# Side-chain swaps in a minibinder for adenine phosphoribosyltransferase

The surface of adenine phosphoribosyltransferase covered by this 94-residue helical minibinder comprised a leucine-rich patch, flanking charged residues and loops presenting a proline and a tyrosine. All structures and binding effects described here were inferred by computation, not observed.

Target sequence: MTFDHDLKASVRTIPDYPKPGIMFRDITTLLADARAFRRAVDELVNPWAGNKIDKVAGMEARGFIIGGAVAHQLSAGFVPIRKKGKLPHTTVRIAYSLEYGIDEMEMHVDAIQPGERVILVDDLIATGGTAEGAVKLLRQIGANVVAACFIIDLPELGGAAKLRAMDVPVRTLMTFEGH

Starting binder: GKKLTTEQVENLLAQLFAPDLKTEEEKEAFIEGLDEMEKYLEKLKDASKKERKKILKEAYKDFKKIFEKFEDDGIGDYIADEFVDILAFVAKNQ

Structure prediction before any mutation:
């Protein structure tokens, strides 16, 4: 049975968008379809059903959508992670250096207590650089990052493998190749 | 694994970010970013490890400038970061 096939089918393909030669996989049709969206969230939540999850950390901006729904179903708090300077109030930051420069992401210093069990959520994982930064930020404040969850994996870019090498289990619902 | 072509790189970037293209200006900036990605992929083909680091820093500055046109500059910064991450990934796997 290829039940993941039905969920992937809810992703619209738009050829030649935004320019000729691009095959865009439009996830917004999955989000707008009530049954597909519920199923995607259920699939992300199911491994953790019956387990205590204290917080879901969602990465700006589409991770706020998916992460909010996951947090609600898990009866967990939702914690946004954004680029520096976007959150009001006191934040904790990590200087997260890509190979060529430094950028920063932040979260509120009081959003997570040490030892709390946290799931990181975004809609897609590619190289894993921003997800790695988010994991490091969460760990810096003492969070127990129990998993990272994404709807789409781009496995050719190695992001999921990078997180697994950091001892973070990764769950993804579908993959797309770079063509 | 198999090396990514320029077309495959552009497809992956579109998968990541086309949903964030809300205005015509943002779409045009994204296309400009893809054009610059093509330029930098070509520059990196024959680059030494030392040259690669310099080229990637230059690319980062260019992508940051291109994507500061986004209405939400946090999203623009995120896009610039991912463009350079993918560029660096491809350069490592030449």
């Amino acid at each position: 049975m290829t039940f993941d096939h039905d969920l992937k089918a809810s992703v619209r393909t738009i050829p030649d968008y935004p320019k000729p030669g691009i095959m865009f996989r439009d996830i917004t049709t999955l989000l707008a379809d009530a049954r597909a969206f519920r199923r995607a969230v259920d699939e992300l939540v199911n491994p953790w059903a019956g387990n205590k999850i204290d917080k879901v950390a969602g990465m700006e901006a589409r991770g706020f959508i998916i992460g909010g729904a996951v947090a609600h179903q898990l009866s967990a708090g939702f914690v946004p992670i954004r680029k520096k300077g976007k959150l009001p109030h006191t934040t904790v930051r990590i200087a997260y250096s890509l190979e060529y420069g430094i950028d920063e992401m932040e979260m509120h210093v009081d959003a997570i207590q040490p030892g709390e069990r946290v799931i990181l959520v975004d809609d897609l994982i590619a190289t894993g650089g921003t997800a790695e930064g988010a994991v490091k930020l969460l760990r810096q404040i003492g969070a127990n990052v129990v998993a990272a969850c994404f709807i789409i994996d781009l496995p050719e870019l190695g992001g999921a493998a990078k997180l697994r090498a950091m001892d973070v289990p990764v769950r993804t619902l579908m993959t797309f190749e770079g063509h | 694994g198999k090396k990514l072509t320029t077309e495959q790189v552009e497809n992956l970037l579109a998968q990541l970010f086309a949903p964030d293209l809300k205005t015509e200006e943002e779409k045009e900036a994204f296309i400009e970013g893809l054009d610059e990605m093509e330029k930098y992929l070509e520059k990196l083909k024959d680059a030494s490890k030392k040259e690669r680091k310099k080229i990637l820093k230059e690319a980062y500055k260019d992508f940051k400038k291109i994507f500061e046109k986004f209405e939400d500059d946090g999203i623009g910064d995120y896009i610039a970061d991912e463009f350079v991450d993918i560029l660096a990934f491809v350069a490592k796997n030449q």

Each mutant was compared with the parent, the best design so far, and its swaps were carried forward only where stated.

1. N11V and Y60F replaced an asparagine that touched target I22 and H179 and hydrogen-bonded to the M23 backbone, and a tyrosine against target Y100. The pair was predicted to be neutral. Binder V11 met target G178 and F60 retained Y100, suggesting that neither polar group was essential here.

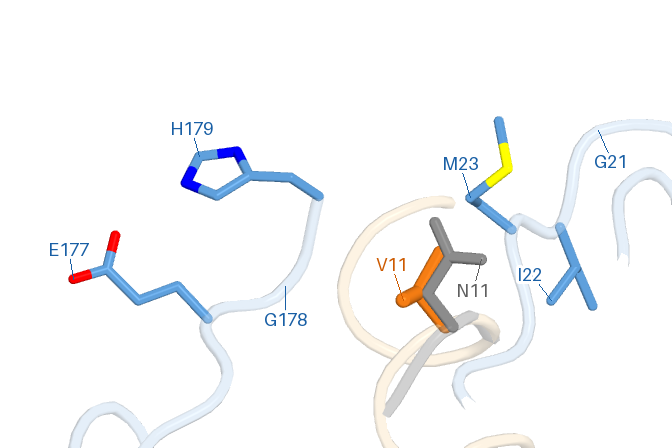
N11V beside target I22, M23, G178 and H179, with the old side chain gray, the new orange and target residues blue. The close-ups each come from a single predicted structure, whose polar contacts are dashed; the text follows the consensus of the predictions, so the two can differ.

2. G74Q added a side chain in helix 4, where glycine had grazed target K83 and K86. The prediction was essentially unchanged. Glutamine rested against target K86, a gain perhaps offset by contacts lost elsewhere.

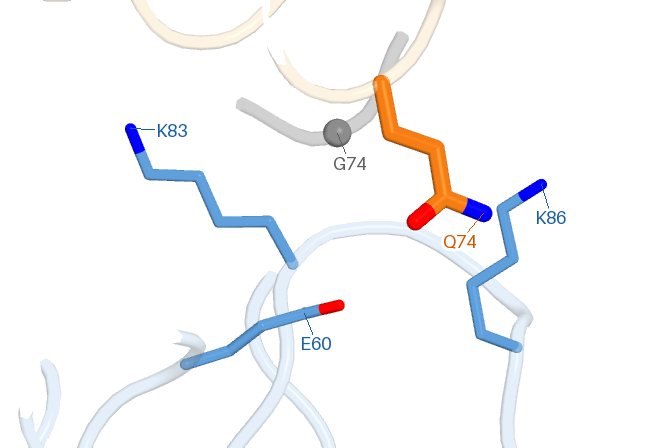
G74Q with target E60, K83 and K86.

3. D72H and I86R altered a loop aspartate salt-bridged to target K86 and a helix 4 isoleucine against target L157. The predicted effect was negative. The complex could not be modelled reliably, so contacts offered no explanation.

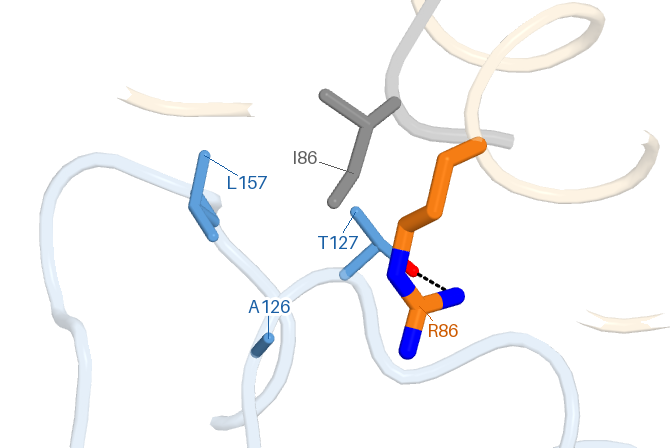
I86R near target A126, T127 and L157.

4. E82Q, A88V and F89L changed helix 4 residues that, respectively, hydrogen-bonded to target T127 and T130, skimmed E99, and covered E156 and L157. This mutant came out level in the prediction. Closer packing on target E99 may have balanced the lost T130 and E156 contacts.

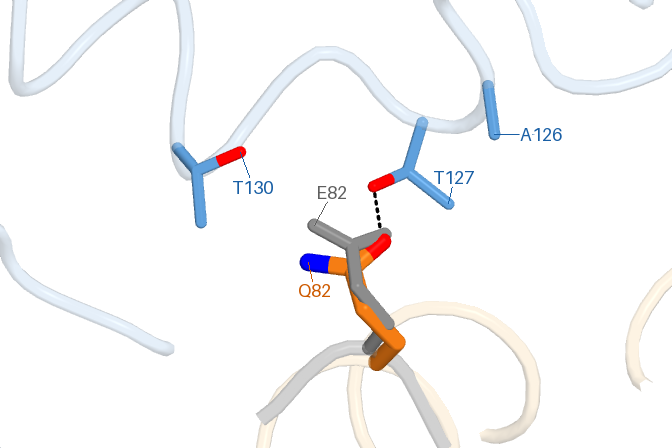
E82Q with target A126, T127 and T130.

5. L16F and D85S replaced a helix 1 leucine against target L124, A126 and L154, and an aspartate against target T127. The predicted effect was neutral. Serine kept its contact, while phenylalanine retained only L124 of those three, so extra bulk apparently added no useful packing.

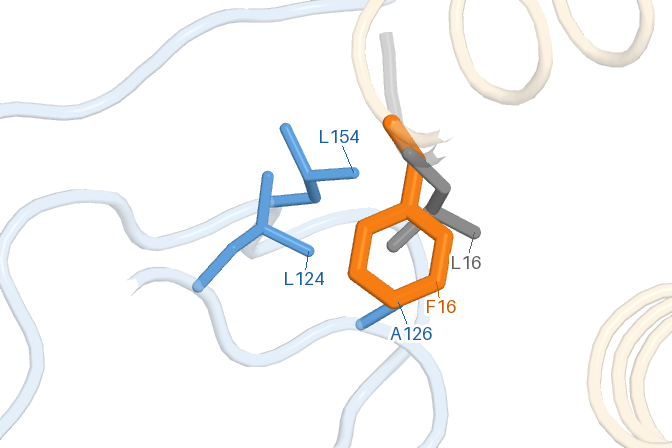
L16F with target L124, A126 and L154.

6. Q8E changed a helix 1 glutamine touching target G178, and V84A shortened a helix 4 valine touching target Y100. The mutant came out ahead in the prediction and became the parent. Both contacts persisted, and binder Y60 reached target G101. Alanine may have let the target loop settle better, although neither swap was tested alone.

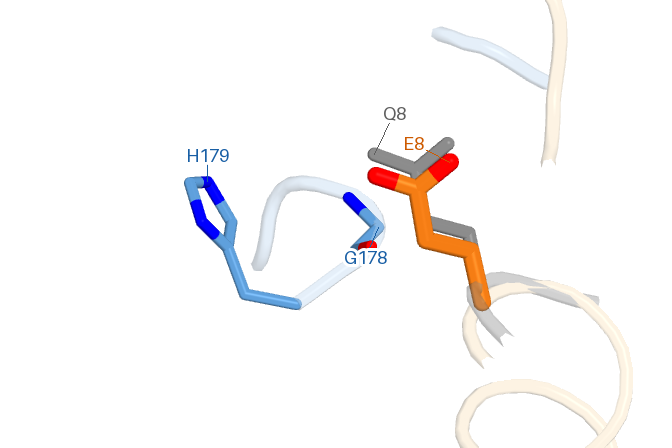
Q8E beside target G178 and H179.

7. I86V trimmed the isoleucine lying against target L157. It was predicted to be beneficial and was kept. Valine touched both target T127 and L157, suggesting that a smaller hydrophobic group seated helix 4 more comfortably.

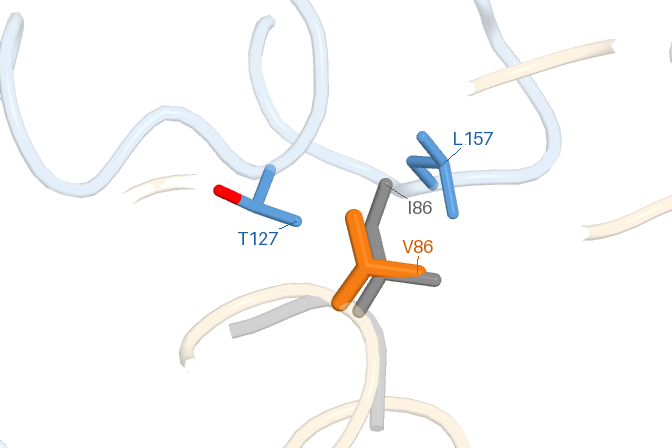
I86V with target T127 and L157.

8. Y60L removed a helix 3 ring contacting target Y100 and G101. The prediction showed no appreciable change. Leucine still reached target Y100, implying, as phenylalanine had, that a nonpolar contact sufficed.

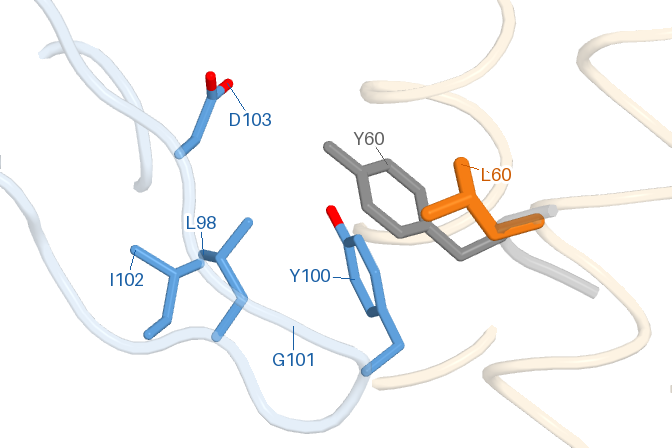
Y60L near target L98, Y100 and G101.

9. A84W enlarged the alanine facing target Y100. The swap was predicted to be deleterious. Tryptophan added a contact with target L98, but Y100 lost its packing with binder Y60 and its hydrogen bond to the binder D81 backbone. The bulky ring probably disturbed the fit around this loop.

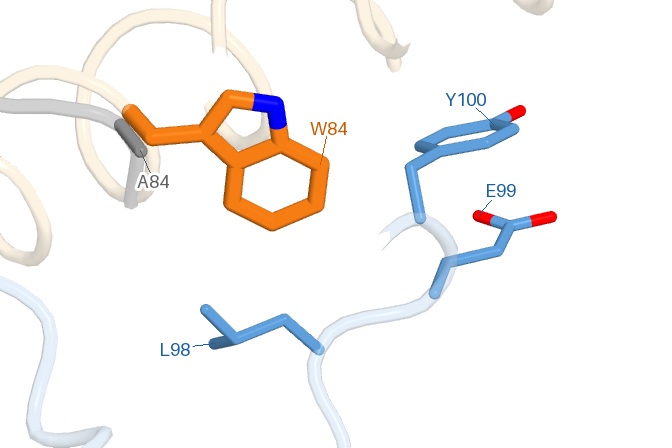
A84W with target L98, E99 and Y100.

10. E7Q and L16I changed a glutamate at the fringe of target G21 and G178, and the leucine on target L124, A126 and L154. The predicted effect was positive, and both were retained. Binder Q7 hydrogen-bonded to the target G21 backbone, while isoleucine preserved leucine's contacts. The new bond may have helped, but the contributions were not separated.

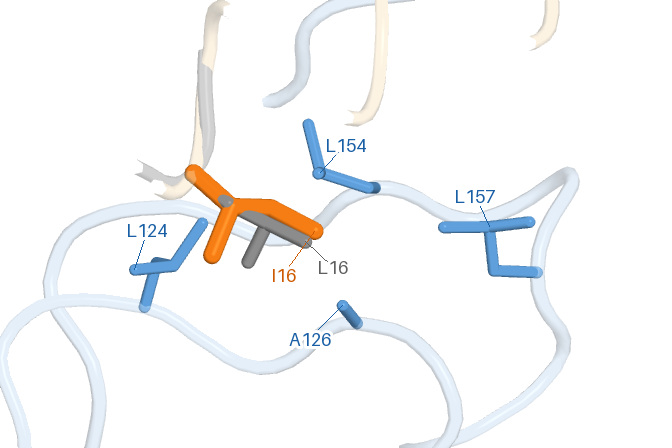
L16I among target L124, A126, L154 and L157.

11. Q15V replaced a helix 1 glutamine that touched target R25 and L154 and hydrogen-bonded to the R25 backbone. Predicted to be beneficial, it entered the parent. Valine gave up the bond but kept the packing and added target F176, suggesting that this largely hydrophobic site preferred a nonpolar side chain.

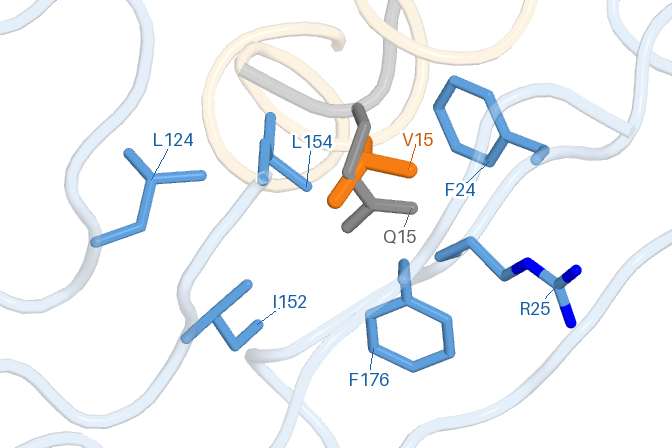
Q15V with target R25, L154 and F176.

12. L12T substituted a helix 1 leucine spanning target L154, L157, E177 and G178. The mutant came out far behind in the prediction. Threonine reached only target L157 and was probably too short and polar to cover the patch.

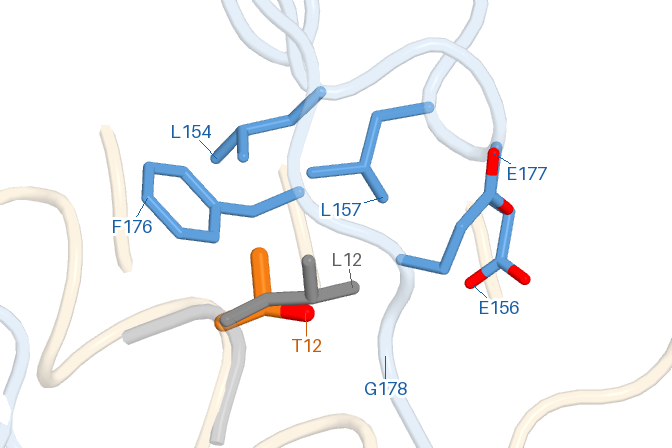
L12T with target L154, L157, E177 and G178.

13. N11L, L21F and F89M replaced residues that, respectively, hydrogen-bonded to the target backbone at M23 and G178, touched F24, and covered E156 and L157. The predicted effect was strongly negative. Binder L11 lacked those bonds, F21 shifted to target P18, and M89 kept only target L157. Binder Q7 also lost its bond to target G21. Disruption of this network was a plausible cause, though unproven, since the swaps came together and N11V had been tolerated in an earlier parent.

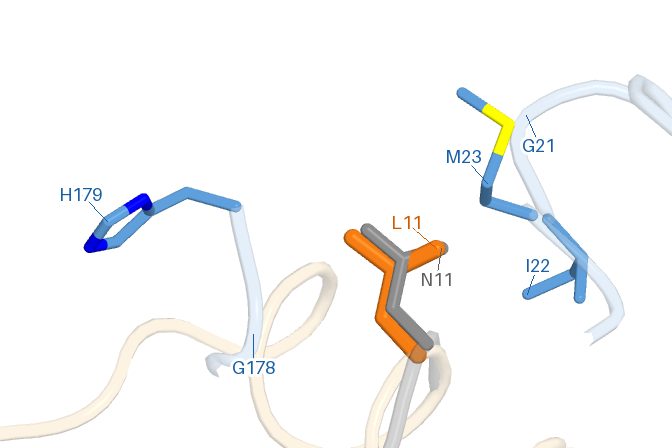
N11L beside target I22, M23 and G178.

14. V15L lengthened the valine against target R25, L154 and F176. It was predicted to be neutral. Leucine additionally reached target I152, but valine apparently supplied enough nonpolar surface already.

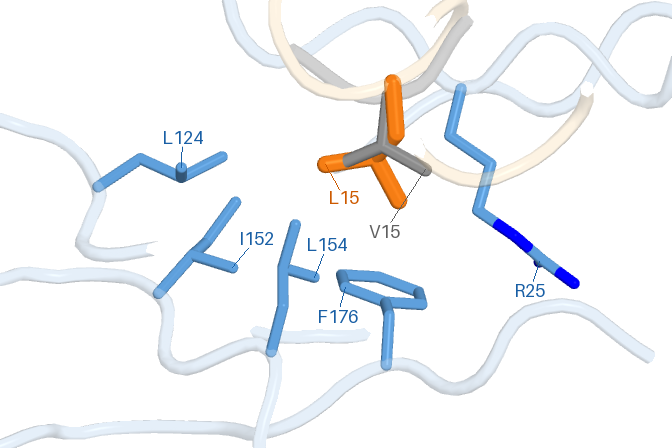
V15L with target R25, I152, L154 and F176.

15. K27L, D85A and F89V replaced a helix 2 lysine hydrogen-bonded to target Y17, an aspartate contacting target Y100 and T127, and the phenylalanine on target E156 and L157. Together they came out ahead in the prediction and were kept. Binder L27 lay against target Y17 and P18, A85 bonded to target Y100 through its backbone, and V89 met target T127 and L157. Burying less charge may have helped, although no single swap could be credited.

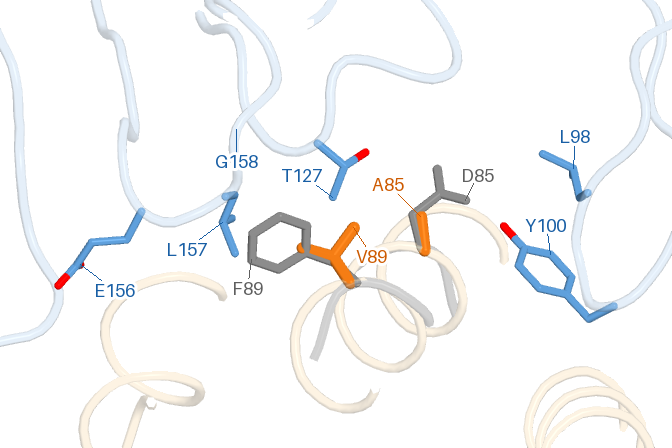
F89V and D85A with target Y100, T127, E156 and L157.

16. Y78N replaced a helix 4 tyrosine that by then had no consistent target contact. The predicted effect was neutral. Asparagine only brushed target E60 and K83, as might be expected of a peripheral position.

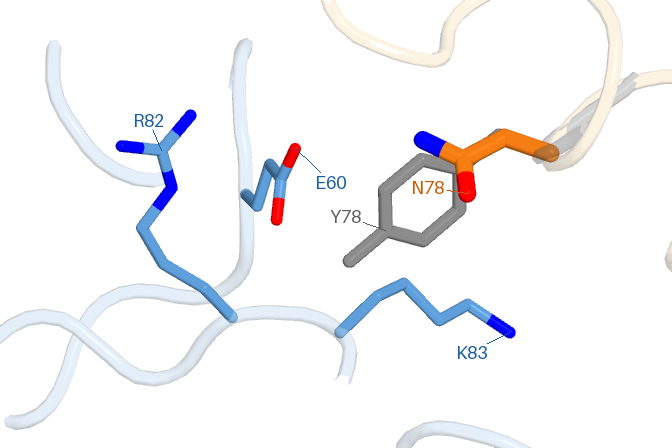
Y78N near target E60, R82 and K83.

The best design was mutant 15, which came out far ahead of the start in the prediction and had a confidently modelled interface. It carried E7Q, Q8E, Q15V, L16I, K27L, V84A, D85A, I86V and F89V.

Final binder: GKKLTTQEVENLLAVIFAPDLKTEEELEAFIEGLDEMEKYLEKLKDASKKERKKILKEAYKDFKKIFEKFEDDGIGDYIADEFAAVLAVVAKNQ

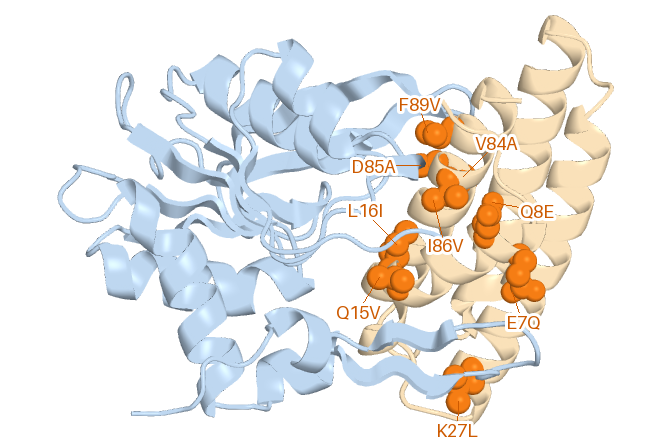
The final complex, with the target pale blue, the binder pale orange and side chains differing from the start as orange spheres.

Overall, the predictions favored aliphatic side chains over the target's L154, L157 and F176 patch: leucine at binder position 12, valine or leucine at 15, and isoleucine or leucine at 16. On helix 4 they favored compact residues, with valine at 86 and, within combined swaps, alanine at 84 and 85 and valine at 89, facing target Y100, T127 and L157. Around this core, the favored design bonded to the target backbone through amides at 7 and 11, covered target P18 with nonpolar residues at 27, 30 and 31, and paired acidic residues with target K19, R62 and K83. The predictions argued against a short polar residue at binder position 12 or a bulky ring at 84, and against the combinations D72H/I86R and N11L/L21F/F89M.